# Designing a minibinder for an HTH hxlR-type protein

The target is an HTH hxlR-type domain-containing protein from Actinomycetes.

Target sequence: MTEAVSTAVDEDDCHRILRAIAIIGIRWTGPILLAGARGARRFKEYRALVPGISDPQLTLRLKQLQERGLIARTVVPSTPVRITYALTPDGEELIAALQPLADWSGRNLRHRNA

Starting binder sequence: STEEAIEMYRAMAEMFPELKPQVEEAIAIVEARDDDEDDDHNPLAQSLYFSLFISALAILNAQ

Here is the predicted structure of the unmutated complex.
Amino acid sequence: MTEAVSTAVDEDDCHRILRAIAIIGIRWTGPILLAGARGARRFKEYRALVPGISDPQLTLRLKQLQERGLIARTVVPSTPVRITYALTPDGEELIAALQPLADWSGRNLRHRNA
Amino acid sequence: STEEAIEMYRAMAEMFPELKPQVEEAIAIVEARDDDEDDDHNPLAQSLYFSLFISALAILNAQ
């Protein structure tokens, strides 16, 4: 059960993690993922939750996140037609995989307030 | 570019007000640098961004 610690990150897992971190490094993709985690679904909700992003930037970055499989665009056939952008299971897994680092960093944020 | 990075940092402070001190510090660091190194990857701005993003995740998960 704990043997994974000594070989915990094989080369395939390491490459996958590094690729995911690189995606977050693309401009605006991090804030957009954070907005999705906070419940944004429609384009205007992302725009509202990510202040200062332009519509062309938001369009481009959502498309990039779709291409990477982190956000899914869904067309709901309603009147009017609704389009939603939601974190995929892979996108949610990415955020969950970063939580231990975020928890460690949160200790530093709280302590730094001195 | 530096201006774009600062725009993004400010957006993060609006999304997560708890990050305001860190965002202000990041802006000051980036602005104190000779404006915009010729190198496109801009590792200082990228490192500051990752730090802010990880801190935002900690706040999002809250407590």
């Amino acid at each position: 059960m704990t043997e994974a610690v000594s070989t915990a990150v094989d080369e395939d897992d390491c490459h996958r993690i590094l690729r995911a971190i690189a995606i977050i490094g693309i401009r605006w993709t991090g804030p957009i993922l954070l907005a999705g985690a906070r419940g944004a679904r429609r384009f205007k909700e992302y725009r509202a939750l990510v202040p200062g992003i332009s519509d062309p930037q938001l369009t481009l970055r959502l498309k990039q996140l779709q291409e990477r499989g982190l956000i899914a665009r869904t067309v709901v056939p309603s009147t009017p037609v609704r389009i939603t952008y939601a974190l995929t299971p892979d996108g949610e897994e990415l955020i969950a995989a970063l939580q231990p680092l975020a928890d460690w960093s949160g200790r530093n944020l709280r302590h730094r307030n001195a | 570019s530096t201006e774009e990075a600062i725009e993004m940092y400010r957006a993060m402070a609006e999304m997560f007000p708890e990050l305001k001190p860190q965002v202000e510090e990041a802006i000051a660091i980036v602005e104190a640098r000779d404006d915009d190194e010729d190198d496109d990857h801009n590792p200082l701005a990228q490192s500051l961004y990752f730090s802010l993003f990880i801190s935002a995740l900690a706040i999002l998960n809250a407590q």

All structures and binding outcomes here are computed predictions, not laboratory measurements.

## Alanine 5 to aspartate, methionine 8 to glutamate, alanine 62 to serine

This variant may well bind more tightly than the starting design, according to the prediction, and becomes the parent sequence.

Where Ala5 has no lasting contact, Asp5 forms a salt bridge with target Arg27. Glu8 keeps methionine's packing against target Arg27, Trp28 and Pro31 and adds a hydrogen bond to the Trp28 backbone. Position 62 stays off the interface, while binder Tyr49 loses its hydrogen bonds to the target backbone. Negative charge beside the arginine plausibly helps, but no single substitution can take the credit.

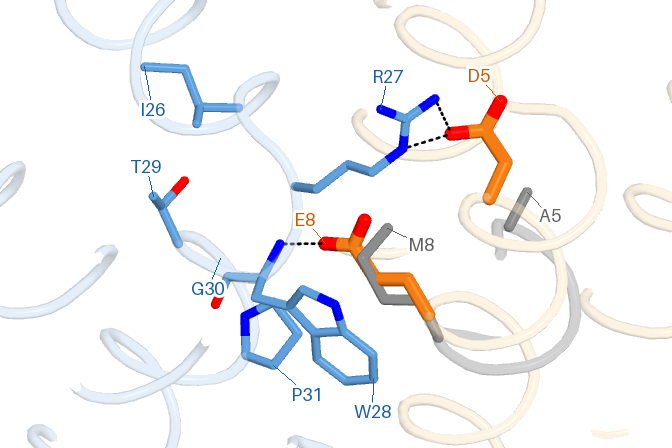
Methionine 8 to glutamate and alanine 5 to aspartate near target Arg27, Trp28 and Pro31, with old side chains gray, new ones orange and target residues blue. These views use one predicted model apiece and draw its polar contacts as dashes; a bond that most other predictions lack is treated as absent in the text.

## Glutamate 8 to methionine, tyrosine 9 to leucine

Introduced into the binder, these substitutions improve the predicted affinity. The variant becomes the parent sequence, carrying Asp5 and Ser62 with it.

The restored Met8 gives up the hydrogen bond but still lies against target Arg27, Trp28 and Pro31. Neither residue at position 9 holds a target contact. Elsewhere, binder Met12 reaches target Pro31, and binder Asp39 pairs with target Arg27. Methionine may suit the tryptophan and proline rings better than a charged group does, or Leu9 may help indirectly through the binder's fold.

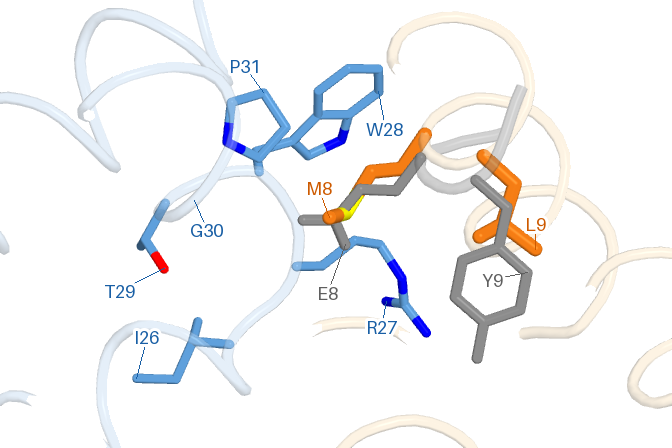
Glutamate 8 to methionine and tyrosine 9 to leucine, with target Arg27, Trp28 and Pro31.

## Glutamate 4 to tyrosine, glutamate 7 to threonine, phenylalanine 53 to glutamine

Between this variant and the parent sequence, predicted binding gives a large advantage to the parent.

The variant cannot be placed reliably on the target, so only the old contacts guide us. Glu4 pairs with target Arg27, Glu7 grazes target Trp28, and Phe53 nestles among target Ile24, Gly30, Leu33, Leu34 and Leu98. A polar amide in that hydrophobic patch is a likely cause, though the other substitutions may contribute.

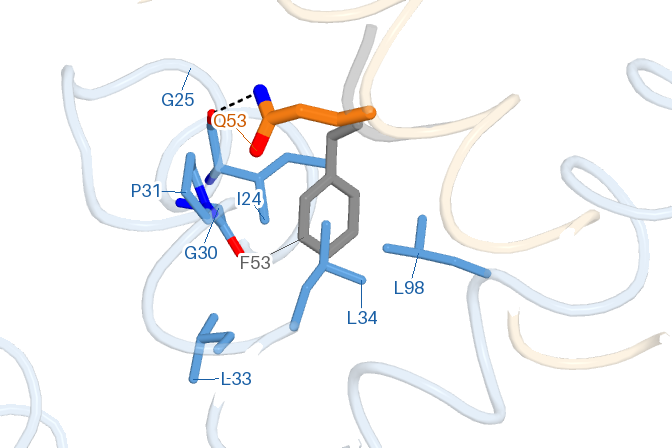
Phenylalanine 53 to glutamine, with target Ile24, Leu33, Leu34 and Leu98.

## Glutamate 14 to glycine, isoleucine 54 to methionine

As modelled, this variant may well bind as tightly as the parent sequence, which is kept.

Gly14 retains little of glutamate's contact with target Pro51. In the binder's third helix, Met54 covers target Leu98, Leu101 and Ala102 just as isoleucine does. The Glu14 side chain therefore seems dispensable, and position 54 appears to accept another hydrophobic residue of similar size.

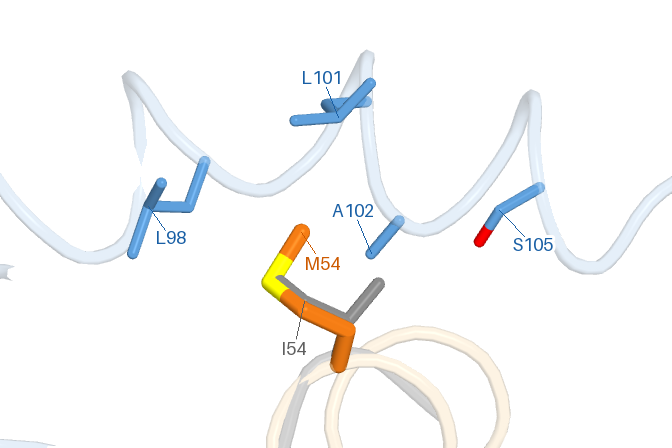
Isoleucine 54 to methionine beside target Leu98, Leu101 and Ala102.

## Glutamate 4 to aspartate, alanine 58 to valine, leucine 60 to valine

Together, these substitutions compromise the computed affinity and are not carried forward.

The shorter Asp4 still touches target Arg27 but loses the salt bridge. Val58 keeps alanine's contact with target Ala102 and extends to Gly106, whereas Val60 no longer reaches target Arg38. Lost packing at position 60 could explain the decline, as could placing valine, a relatively poor helix former, twice in the third helix.

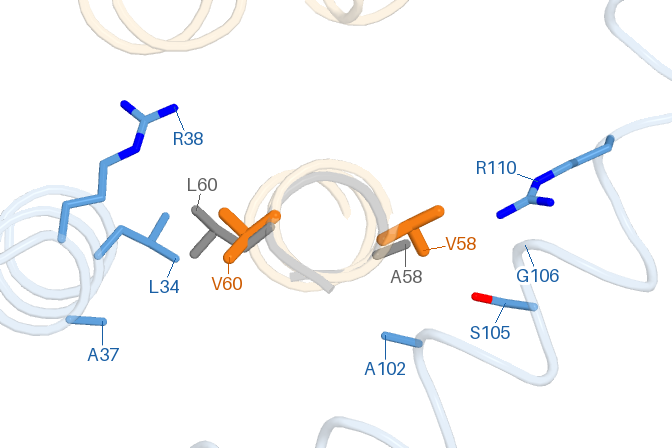
Alanine 58 to valine and leucine 60 to valine, with target Arg38, Ala102 and Gly106.

## Serine 1 to valine, methionine 12 to lysine

Set against this variant, the parent sequence holds a wide lead in predicted binding.

No trustworthy complex emerges for the variant. In the parent, the terminal Ser1 only brushes target Arg27, while Met12 in the first helix rests on target Pro31 and Leu34. Lysine has a similar reach to methionine, but its charged tip is costly to remove from water, making it the likelier source of trouble.

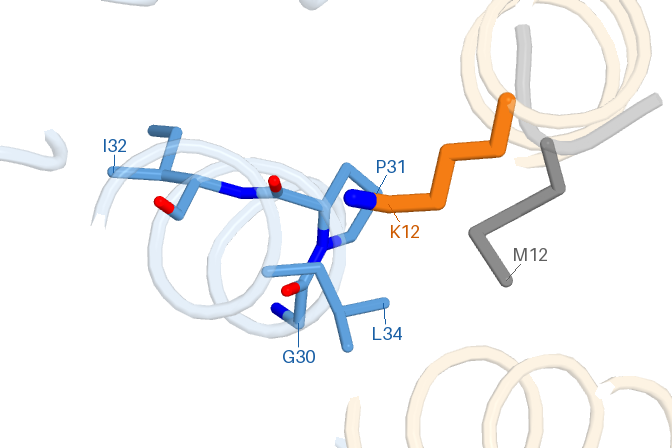
Methionine 12 to lysine near target Pro31 and Leu34, with the variant superimposed on the parent's pose.

## Glutamate 4 to serine, aspartate 5 to lysine, alanine 58 to glycine

Taken as a whole, the variant is expected to bind about as tightly as the parent sequence, which stays in place.

Glu4 and Asp5 both form salt bridges with target Arg27, whereas Ser4 and Lys5 scarcely reach it. Gly58 likewise loosens alanine's contact with target Ala102. The tie suggests that these salt bridges are worth little, perhaps because water competes for the charges.

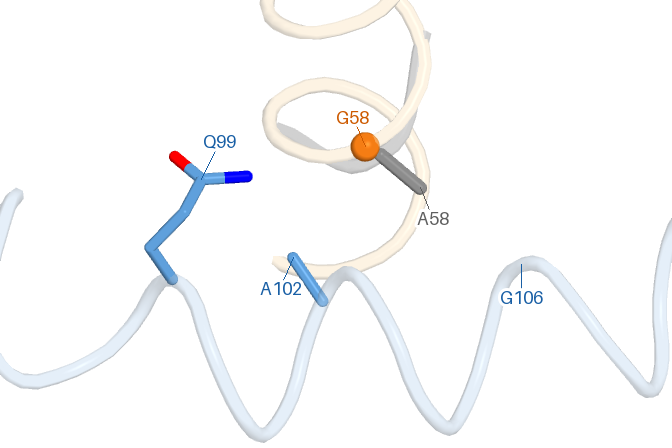
Alanine 58 to glycine near target Gln99, Ala102 and Gly106.

## Aspartate 5 to isoleucine, alanine 11 to leucine, phenylalanine 53 to methionine

Introduced into the binder, this set severely compromises the predicted affinity and is discarded.

The variant's placement is too uncertain to read contacts from. Ile5 cannot pair with target Arg27 as aspartate does, and Leu11 adds bulk where alanine fits against target Trp28 and Pro51. Met53 remains hydrophobic but lacks the broad, rigid ring. A second steep fall involving Phe53 suggests that the ring matters, although crowding at position 11 is also possible.

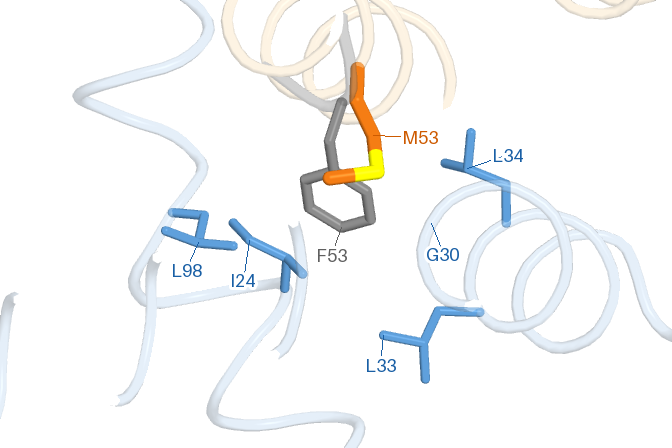
Phenylalanine 53 to methionine, with target Ile24, Gly30, Leu33, Leu34 and Leu98.

## Methionine 12 to alanine, aspartate 39 to glutamate

In computed binding, the advantage goes to the parent sequence over this variant.

Ala12 is too short to maintain methionine's packing against target Pro31 and Leu34. In the binder's loop, Glu39 loses the salt bridge that aspartate makes with target Arg27. The effects are not separated, but this result and the lysine variant both fit a need for a long nonpolar side chain at position 12.

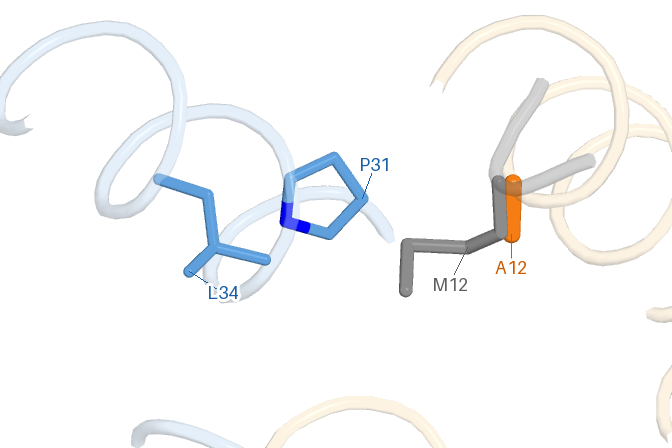
Methionine 12 to alanine opposite target Pro31 and Leu34.

## Glutamine 46 to glutamate, tyrosine 49 to methionine

The prediction is that this variant may well match the parent sequence in binding, and neither substitution is retained.

Glu46 sits against target Gly25, as glutamine does. Met49 trades tyrosine's contacts with target Gly25, Ile26 and Arg27 for packing against Pro31. Binder Asp39 exchanges its salt bridge to target Arg27 for a backbone hydrogen bond. This part of the third helix apparently has more than one workable arrangement.

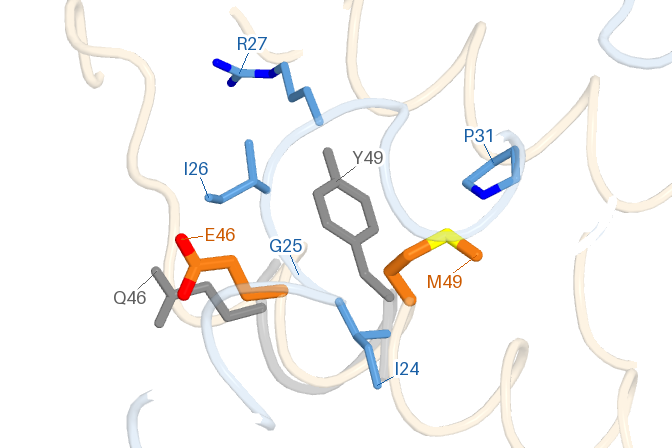
Tyrosine 49 to methionine and glutamine 46 to glutamate near target Gly25, Arg27 and Pro31.

## Aspartate 5 to serine, methionine 8 to glutamate, tyrosine 49 to methionine

With these substitutions in the binder, the modelled affinity is conserved, and the parent sequence stands.

Ser5 replaces the salt bridge to target Arg27 with a hydrogen bond. Glu8 again preserves methionine's packing and bonds to the backbone of target Trp28. Met49 gives up tyrosine's contacts and only skims target Ile24 and Pro31. Glutamate thus seems acceptable at position 8, which cautions against crediting the earlier gain to the return of Met8 alone.

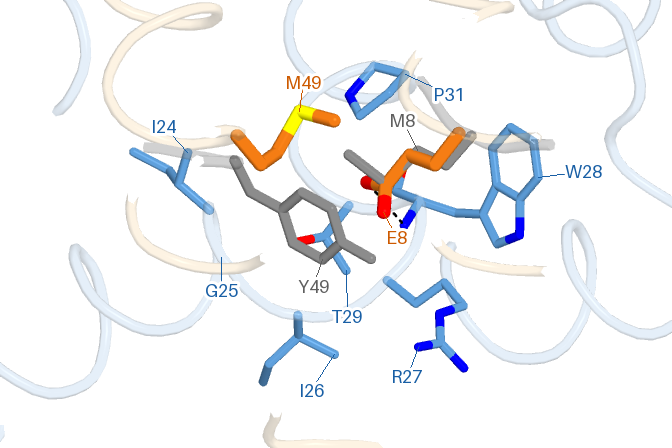
Methionine 8 to glutamate and tyrosine 49 to methionine near target Ile24, Arg27, Trp28 and Pro31.

## Glutamate 4 to arginine, alanine 11 to valine

This variant versus the parent sequence is a tie in predicted binding, so the parent continues.

Arg4 turns a salt bridge with target Arg27 into a meeting of like charges, and binder Asp39 also loses its pairing there. Val11 keeps alanine's contacts with target Trp28 and Pro51 and adds Val50. Either the extra packing offsets the repulsion, or neither change matters much.

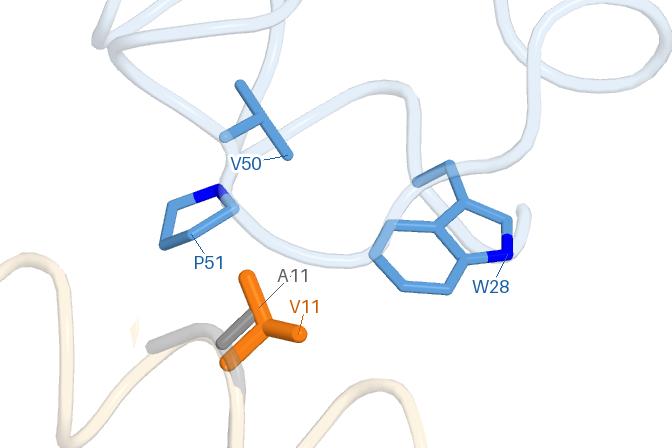
Alanine 11 to valine beside target Trp28, Val50 and Pro51.

## Serine 1 to arginine, leucine 57 to phenylalanine

This variant is predicted to bind far less tightly than the parent sequence and is set aside.

Arg1 makes a backbone hydrogen bond with target Arg27, which serine hardly touches. In the third helix, Leu57 fits among target Leu34, Ile95 and Leu98, but Phe57 loses Leu98. The flat ring may fit poorly where a branched side chain sits comfortably, though so modest a contact change does not fully explain the drop.

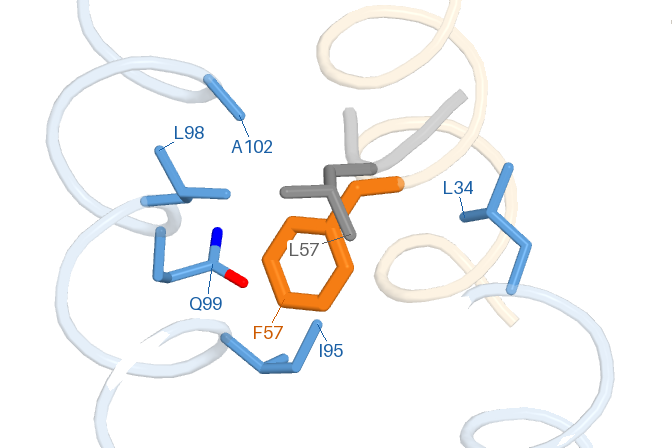
Leucine 57 to phenylalanine, with target Leu34, Ile95 and Leu98.

## Methionine 8 to tyrosine, methionine 15 to valine, phenylalanine 16 to tyrosine

Introduced together, these substitutions lower the expected affinity, and none is kept.

Tyr8 has the same partners as methionine. Met15 lies against target Pro31 and Val50 and makes a backbone hydrogen bond with Arg38, while Val15 contacts only target Pro51. In the adjoining loop, Phe16 covers target Leu34 and Arg38, but Tyr16 merely grazes Leu34. Binder Ala11, Met12 and Glu14 lose contacts too, suggesting that the end of the first helix seats less well.

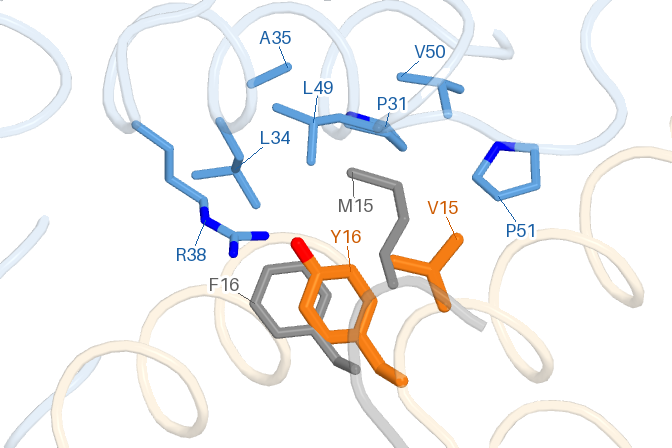
Methionine 15 to valine and phenylalanine 16 to tyrosine, with target Leu34, Arg38, Val50 and Pro51.

## Methionine 15 to tyrosine, isoleucine 54 to methionine

Comparing this variant with the parent sequence, computed binding heavily favors the parent.

Met54 preserves isoleucine's contacts and is tolerated in an earlier variant, so suspicion falls on Tyr15. It leaves target Pro31 and Val50 to lie against Arg38, Leu49 and Pro51, without the backbone hydrogen bond. Binder Ala11, Met12 and Phe16 also lose contacts. The bulky ring probably cannot occupy methionine's place and unsettles its neighbors.

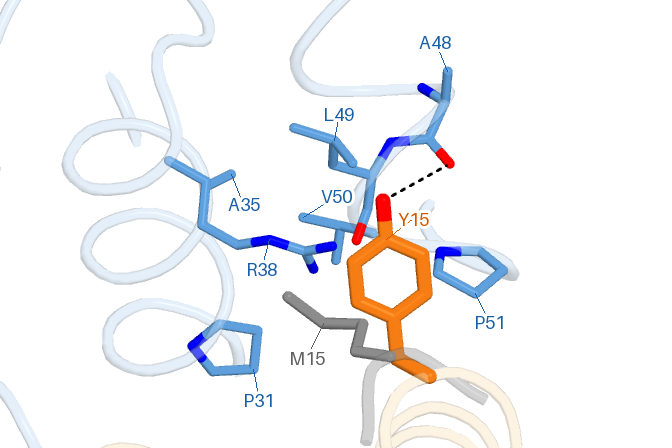
Methionine 15 to tyrosine near target Pro31, Arg38, Leu49, Val50 and Pro51.

## Methionine 15 to phenylalanine, tyrosine 49 to arginine, alanine 56 to arginine

As modelled, this variant may well bind much more weakly than the parent sequence, which is retained.

Its bound position is unreliable, and each substitution offers a possible reason. Phe15 puts another ring in methionine's place. Arg49 brings positive charge to where tyrosine meets target Arg27, and Arg56 puts a long charged side chain where alanine rests on target Leu34.

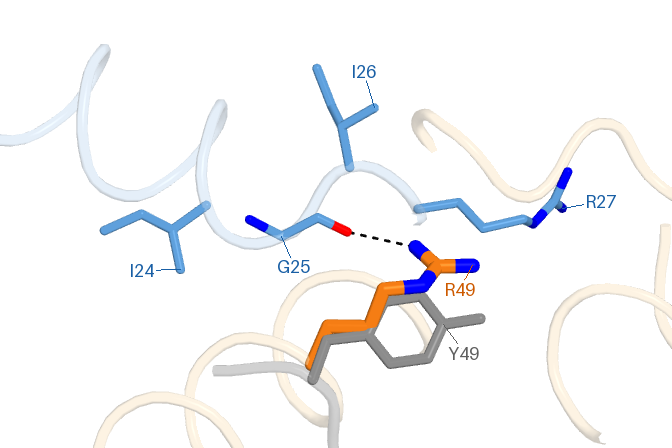
Tyrosine 49 to arginine, with target Gly25, Ile26 and Arg27.

## Serine 1 to alanine, tyrosine 49 to phenylalanine, asparagine 61 to glutamine

Introduced into the binder, these substitutions conserve the predicted affinity and do not displace the parent sequence.

Ala1 loses serine's faint contact with target Arg27. Phe49 keeps target Gly25 and Arg27 but not Ile26, suggesting that tyrosine's hydroxyl is unnecessary. Gln61 shifts asparagine's hydrogen bond from target Asp103 to Gln99. Binder Glu4 also swaps its salt bridge for a hydrogen bond to target Trp28, so these polar contacts appear interchangeable.

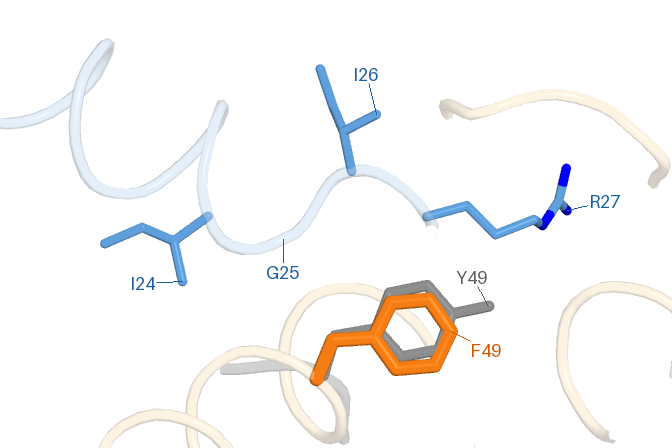
Tyrosine 49 to phenylalanine beside target Gly25, Ile26 and Arg27.

## The resulting design

The best design is the second variant, predicted to bind far better than the start. Its net substitutions are alanine 5 to aspartate, tyrosine 9 to leucine and alanine 62 to serine. Of these, only Asp5 steadily touches the target, so direct contacts explain the gain incompletely.

Final binder sequence: STEEDIEMLRAMAEMFPELKPQVEEAIAIVEARDDDEDDDHNPLAQSLYFSLFISALAILNSQ

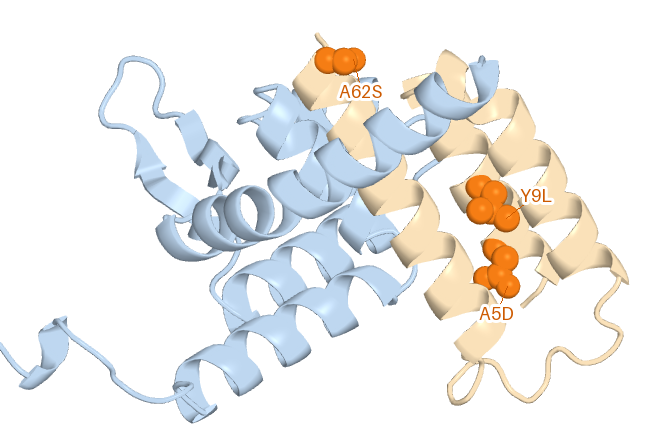
The final complex, with the target pale blue, the binder pale orange and side chains that differ from the start as orange spheres.

## What this target wants from a binder

The predictions favor closely fitted hydrophobic side chains on the binder's first and third helices, though each position's role is inferred from combined substitutions. In the third helix, they favor aromatic Phe53 and aliphatic Leu57 against the target patch around Ile24, Leu34, Ile95 and Leu98. Isoleucine or methionine serves at 54, and Ala56 and Leu60 seem worth keeping. In the first helix, they favor long, flexible methionines at 12 and 15 against target Pro31, Leu34 and Val50, flanked by alanine or valine at 11 and the loop residue Phe16.

Binder positions 4, 5, 8, 46 and 49, around target Gly25 and Arg27, tolerate more variety, and no individual salt bridge appears essential. The predictions argue against charge at 12 or 56, a short side chain at 12 or 15, a ring at 15 or 57, and loss of the ring at 53.